Substitutions in a nanobody designed against a fungal peptidylprolyl isomerase

The starting design is a 125-residue nanobody with no settled position on its target, a fungal peptidylprolyl isomerase: the prediction cannot place it with confidence. All structures and binding outcomes here are computed rather than measured.

Target: MVNLTIEYLRHGDGVFFPKPGDAVKIHYTGKLQSGLVFDSSVERNDAFIMIIGRGRAIRGWEEAILQISLGSKVLLTVPPELAYGSRGFPPHIPPNATLLFEVELLELNGLGYTDPISTVGNGSHA

Starting nanobody: DVQLVESGGGLVNPGGSLRLSCAASGRTISTYTMGWFRQAPGKEREFVVAINPSGSTADAVSLEGRFTISRDNAKNTVYLQINSLRPEDTAVYYCASIRRLRRISGFDDDQFDYWGQGTLVTVSS

This is the structural model for those sequences.
Amino acid sequence: MVNLTIEYLRHGDGVFFPKPGDAVKIHYTGKLQSGLVFDSSVERNDAFIMIIGRGRAIRGWEEAILQISLGSKVLLTVPPELAYGSRGFPPHIPPNATLLFEVELLELNGLGYTDPISTVGNGSHA
Amino acid sequence: DVQLVESGGGLVNPGGSLRLSCAASGRTISTYTMGWFRQAPGKEREFVVAINPSGSTADAVSLEGRFTISRDNAKNTVYLQINSLRPEDTAVYYCASIRRLRRISGFDDDQFDYWGQGTLVTVSS
């Protein structure tokens, strides 16, 4: 049974959605359910660029990112079947770990997102 | 300056198994993350499997666990065991290394510093 969930922290443009083969630029922070951060592009100040649909990231990302529009910021809950499974990747990822990712889709094929009416406030930045 | 040399490629029948070796020289690899990548003709190089210094492994989920990495630090060598070979596994297989992974949410090839020249695996149809 697979139970990938996507919770919106901020909706994107609702127009441009990634398709297999697209280049996406994202910021992310991955946490264990305990709250321990195991990987973060935000902490490194190093946004991640990848071609979606090529199997370069965990399956949960490959599935979820196709469903969010440019500029979205989401919280992903990724079951182990769509991540590192029963093996995990110790010491970073224990066996059978459900992973929590905060993901922001910053660019799609070089097209960036700027919220044209955003107020200076809390939430998301790249 | 780590030098990596793959060996063990060749022609195999579908359903067979093959073990590739990657001998390292120049430095001991015990503190490196080692990985295997492959590139089929006309395709981009793709991640297969990696092993960190603690011996923990990660593999591409799409490969259904048919690929197993191991290391022998005494011989300064890593291995790739490939089981249940299929024609789509035909590719040049590359060994790669990095001292410390920068991200583990994706195993893209541009984070690996040292690469071998590759060994060809051909699975007959």
């Amino acid at each position: 049974m697979v139970n990938l969930t996507i919770e919106y922290l901020r909706h994107g443009d609702g127009v441009f959605f990634p398709k297999p083969g697209d280049a996406v630029k994202i910021h992310y922070t991955g946490k264990l359910q305990s709250g321990l951060v195991f990987d973060s592009s935000v902490e490194r100040n190093d946004a991640f660029i990848m071609i979606i649909g090529r199997g370069r990231a965990i399956r949960g990302w490959e599935e979820a990112i196709l469903q969010i529009s440019l500029g979205s910021k989401v919280l992903l809950t990724v079951p182990p079947e769509l991540a590192y499974g029963s093996r995990g990747f110790p010491p970073h990822i224990p066996p059978n770990a459900t992973l929590l990712f905060e993901v922001e889709l910053l660019e799609l094929n070089g097209l960036g997102y700027t919220d044209p009416i955003s107020t200076v406030g809390n939430g998301s930045h790249a | 300056d780590v030098q990596l040399v793959e060996s063990g490629g060749g022609l195999v029948n579908p359903g067979g198994s093959l073990r590739l070796s990657c001998a390292a020289s120049g430095r001991t690899i015990s503190t490196y993350t080692m990985g295997w990548f492959r590139q089929a003709p006309g395709k981009e190089r793709e991640f297969v499997v990696a092993i960190n210094p603690s011996g923990s492994t990660a593999d591409a989920v799409s490969l259904e666990g048919r690929f197993t990495i191991s290391r022998d630090n005494a011989k300064n060598t890593v291995y790739l065991q490939i089981n249940s070979l299929r024609p789509e596994d035909t590719a040049v297989y590359y060994c790669a290394s990095i001292r410390r992974l920068r991200r583990i949410s994706g195993f893209d090839d541009d984070q690996f510093d040292y690469w071998g020249q590759g060994t060809l695996v051909t699975v007959s149809s």

Residues are numbered sequentially along each chain, not by an antibody scheme. Substitutions are always in the nanobody, and each step is compared with the working design, the best one up to that point.

1. S105P, in CDR3, reduces predicted binding. Proline removes a hydroxyl and a backbone NH and stiffens the loop, but neither version docks reliably, so no contact explains the result.

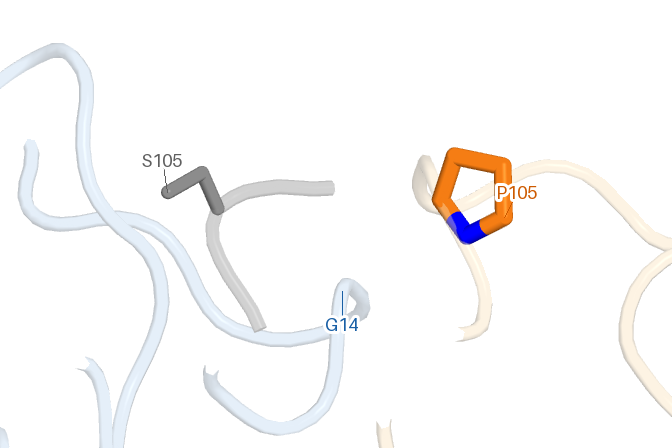
S105P near target G14, with the old binder laid onto the new pose; in all close-ups the old side chain is gray, the new one orange and target residues blue. These views use one predicted model apiece and draw its polar contacts as dashes; the description keeps to bonds found in a majority of the models.

2. With D108K, predicted binding is reduced. This reverses a charge in CDR3, but the placement is uncertain before and after, so the loss cannot be tied to a target partner.

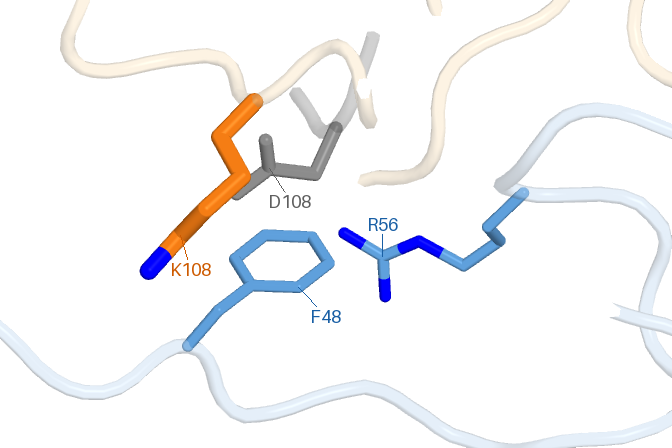
D108K with target F48 and R56.

3. R102H lowers predicted binding. A long, positive CDR3 side chain becomes a shorter, mostly neutral ring, again without a dependable pose to interpret.

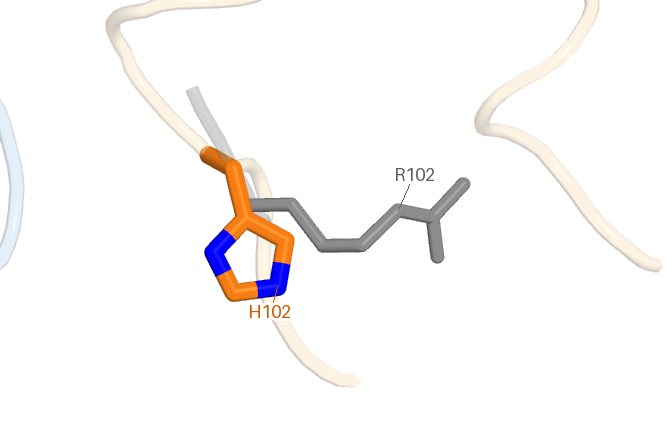
R102H, with the old binder laid onto the new pose and no target residue close enough to draw.

4. I104K puts a positive charge in place of a hydrophobic CDR3 side chain, and predicted binding is reduced. The nanobody still finds no clear site.

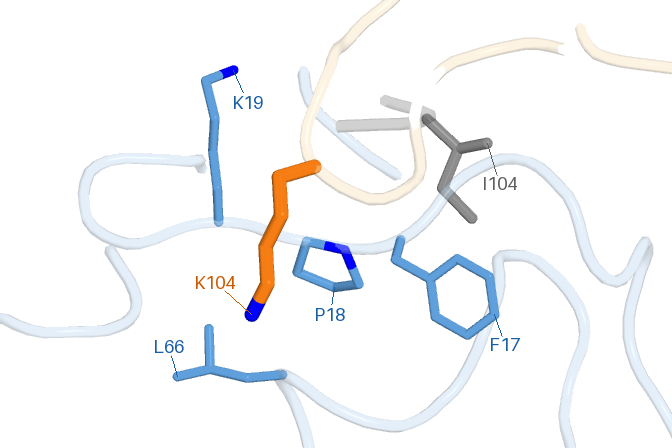
I104K with target F17, P18, K19 and L66, the old binder laid onto the new pose.

5. For G106N, the outcome is reduced predicted binding. Replacing this flexible CDR3 glycine with a polar amide leaves the docking unresolved.

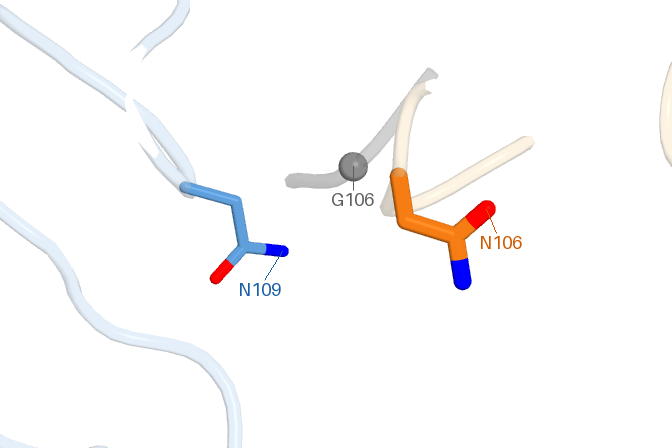
G106N near target N109, with the old binder laid onto the new pose.

6. I104E also reduces predicted binding. Both charges have now done worse than isoleucine, which hints at a preference for a nonpolar residue, though there are no trustworthy contacts to confirm it. The starting sequence remains the working design.

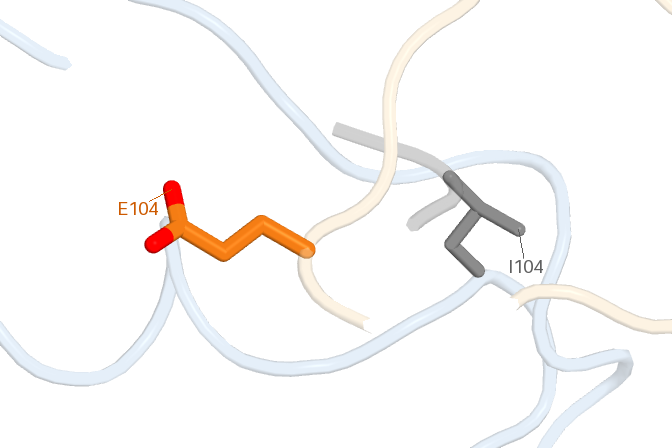
I104E, with the old binder laid onto the new pose and no target residue within drawing range.

7. G106A greatly improves predicted binding. The nanobody now takes a defined position, with A106 resting against target F48 and A57. The added methyl group probably suits this nonpolar patch, and it may also restrict a loop that glycine left floppy. Asparagine restricts the backbone too and did not help, so the nature of the side chain seems to matter. G106A is carried forward.

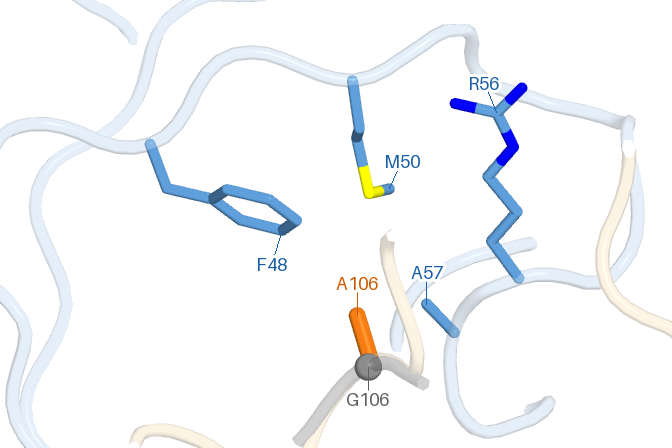
G106A with target F48, M50, R56 and A57.

8. With A58F, in CDR2, predicted binding is improved. The alanine only grazed target F89, whereas the phenylalanine lies against target A57, I58 and Y84. A plausible reading is that the ring covers hydrophobic surface that a methyl group cannot reach. Target R56 also changes salt-bridge partners, from E44 in the nanobody framework to D109 in CDR3. The working design now carries A58F/G106A.

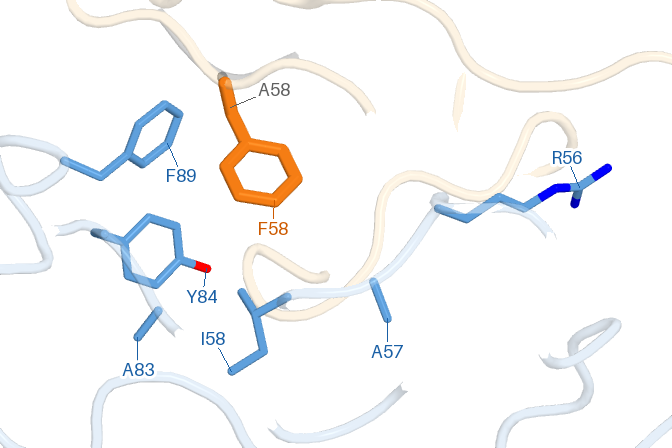
A58F with target R56, A57, I58, A83, Y84 and F89.

9. S105P, this time in the docked design, sharply reduces predicted binding. The serine hydrogen-bonded to target D39 through both its side chain and its backbone, and sat against target W61 and F101. Proline keeps those aromatic contacts and a backbone hydrogen bond with target I58, and adds target Y28, but it cannot donate either bond to D39.

Elsewhere, nanobody S54 loses its hydrogen bond to the backbone of target P90, R103 its salt bridge with target D46, and I104 its contact with target F89, while F107 gains target Y84. In this background the extra packing apparently fails to make up for the lost interactions. The serine stays.

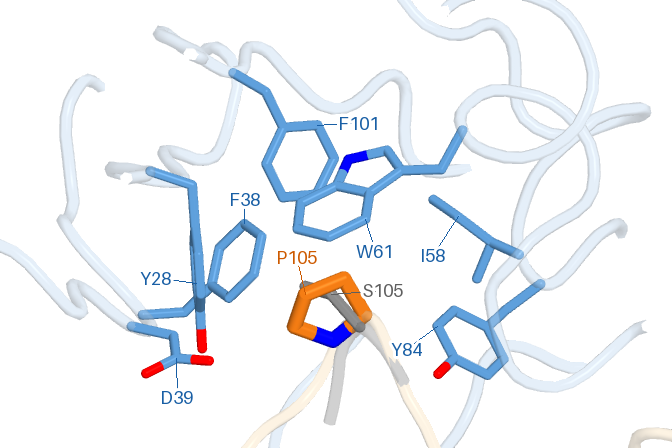
S105P with target Y28, F38, D39, I58, W61, Y84 and F101.

10. S56G/S105P/A106T improves predicted binding. P105 again gives up the bonds to target D39, and now nestles among target Y28, I58, W61 and F101, keeping the backbone bond with I58. T106 holds the alanine's contacts with target F48 and A57 and also reaches W61. In CDR2, S56 leaned on target F89, while G56 only brushes F89 and P90.

Two salt bridges appear, nanobody E44 with target R54 and nanobody D59 with target R87. Nanobody S54 trades its hydrogen bond to target P90 for packing, and R103 loses its bridge with target D46 but also escapes the like charge of target R44.

Since proline alone was harmful, one or both of the other substitutions evidently offset its cost or change how it fits, perhaps by letting the loops settle differently. None of the three can be credited individually. All enter the working design.

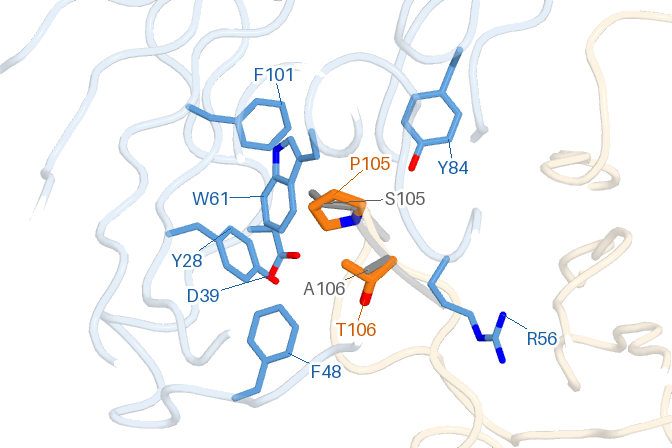
S105P and A106T with target Y28, D39, F48, R56, W61, Y84 and F101.

11. With T57Q/R102Y/I104A, predicted binding is greatly reduced. In CDR2, Q57 keeps the threonine's hydrogen bond to target R87 and adds some packing there. The losses are in CDR3. R102 made a salt bridge with target D46 and a backbone hydrogen bond to target R44, whereas tyrosine makes neither and merely skims target F89. I104 fitted against target F38, D39 and H92, with backbone bonds to D39 and Y84. Alanine retains only the D39 bond and touches target Y28 instead.

Nanobody L101 also comes off target F89, R103 moves from target Y28 and F48 to D39, and T106 picks up target M50. The two CDR3 substitutions are the likelier culprits, but this step cannot separate them. The set is dropped.

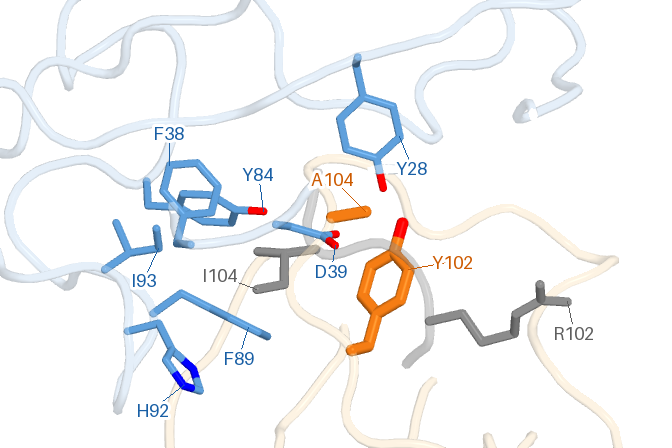
I104A and R102Y with target Y28, F38, D39, Y84, F89, H92 and I93.

12. I104V reduces predicted binding. Valine preserves both backbone hydrogen bonds and the packing against target D39 and H92, but no longer reaches target F38. As it is just one carbon smaller, the result suggests that isoleucine's full length is useful against that ring. I104 is retained.

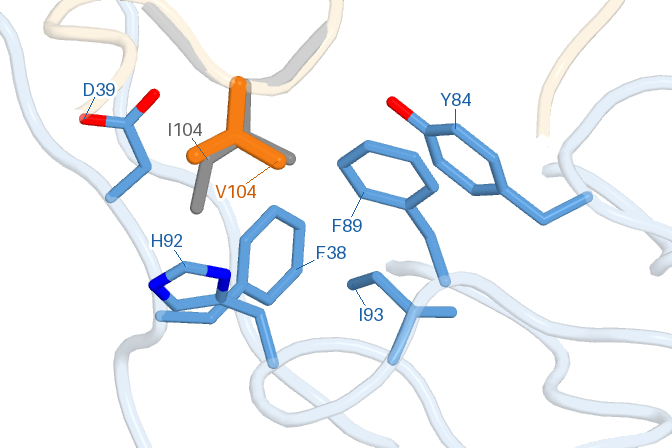
I104V with target F38, D39, Y84, F89, H92 and I93.

13. G56Y/L101D/D108E leaves predicted binding much reduced, and the nanobody can no longer be placed reliably. Beforehand, G56 lay lightly against target F89 and P90, L101 rested on F89, and D108 sat at the edge of target F48, M50 and R56. Tyrosine might crowd the target loop, and aspartate is a poor replacement for leucine beside an aromatic ring. The longer acid at 108 looks milder, but with three changes and no usable pose these are guesses. None is kept.

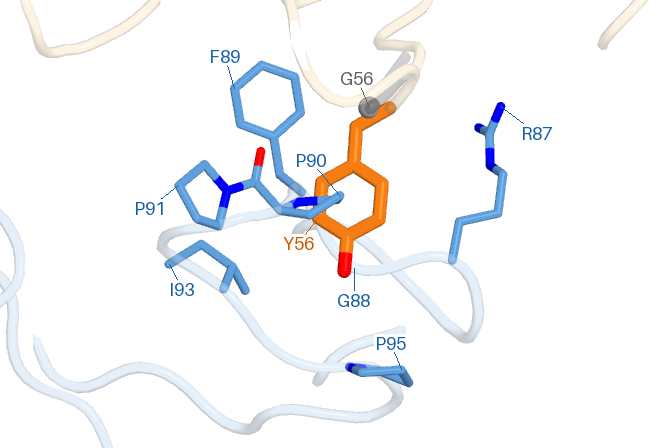
G56Y with target R87, G88, F89, P90, P91, I93 and P95, the variant laid onto the earlier design's pose.

14. R102E causes a large reduction in predicted binding. The salt bridge with target D46 and the backbone bond to target R44 both disappear, leaving glutamate in only glancing contact with target F89. Its neighbors shift much as in step 11, with R103 leaving target Y28 and F48 for D39, and I104 losing its bond to target Y84. A new bridge from nanobody D108 to target R56 does not compensate.

Glutamate would be repelled by D46, and neither histidine nor tyrosine offers a full positive charge, so the likely inference is that R102 anchors this part of the loop by charge pairing. The arginine stays.

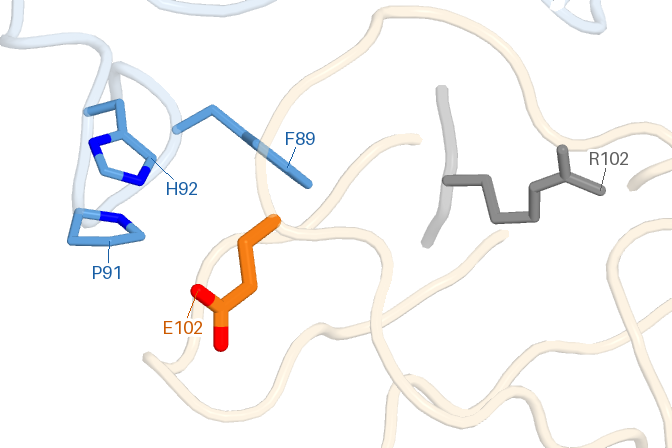
R102E with target F89, P91 and H92, the old binder laid onto the new pose.

15. With P105R, predicted binding is strongly reduced and the defined pose is lost. Proline sat within the pocket formed by target Y28, I58, W61 and F101. Arginine is probably too long and too charged for a space that accommodates serine or proline, even with target D39 nearby. It is rejected.

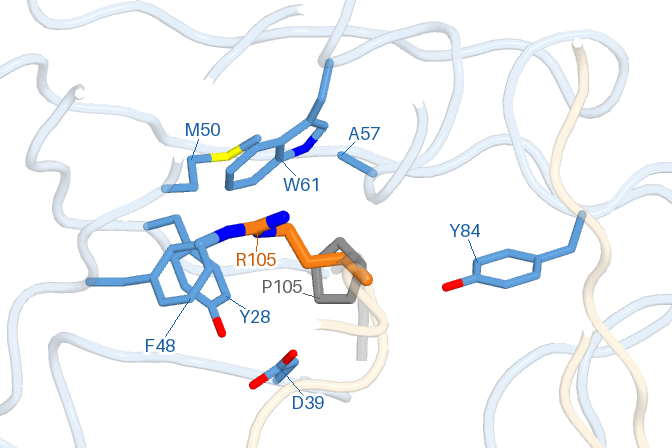
P105R with target Y28, D39, F48, M50, A57, W61 and Y84.

The best design overall comes from step 10 and differs from the start by S56G/A58F/S105P/G106T. Its predicted binding is greatly improved over the starting design, and the modelled interface is moderately confident.

Final nanobody: DVQLVESGGGLVNPGGSLRLSCAASGRTISTYTMGWFRQAPGKEREFVVAINPSGGTFDAVSLEGRFTISRDNAKNTVYLQINSLRPEDTAVYYCASIRRLRRIPTFDDDQFDYWGQGTLVTVSS

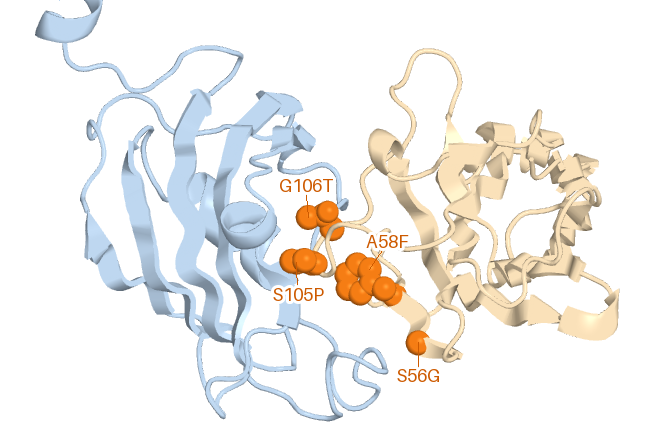
The final complex, with the target pale blue, the nanobody pale orange and side chains that differ from the start as orange spheres.

For this target, the predictions favor a CDR3 that fits compact side chains into an aromatic pocket. Nanobody position 105 faces target Y28, I58, W61 and F101 and suits a small residue, with proline succeeding only alongside S56G/A106T. Position 106 favors alanine, or threonine in that combination, against target F48 and A57. Isoleucine is preferred at 104, where it reaches target F38, and arginine at 102, where it pairs with target D46. From CDR2, phenylalanine at 58 usefully covers target I58 and Y84.

Around this core, nanobody L101, F107 and N52 lie against target F89, while the acidic E44, D59 and D109 pair with target R54, R87 and R56, respectively. These contacts look worth preserving, although no single substitution tests them.

The predictions argue against removing or reversing the charge at 102, shortening or charging 104, placing arginine at 105, and leaving glycine or using asparagine at 106. Bulk at 56 and an acid at 101 are also suspect, but were tried only together.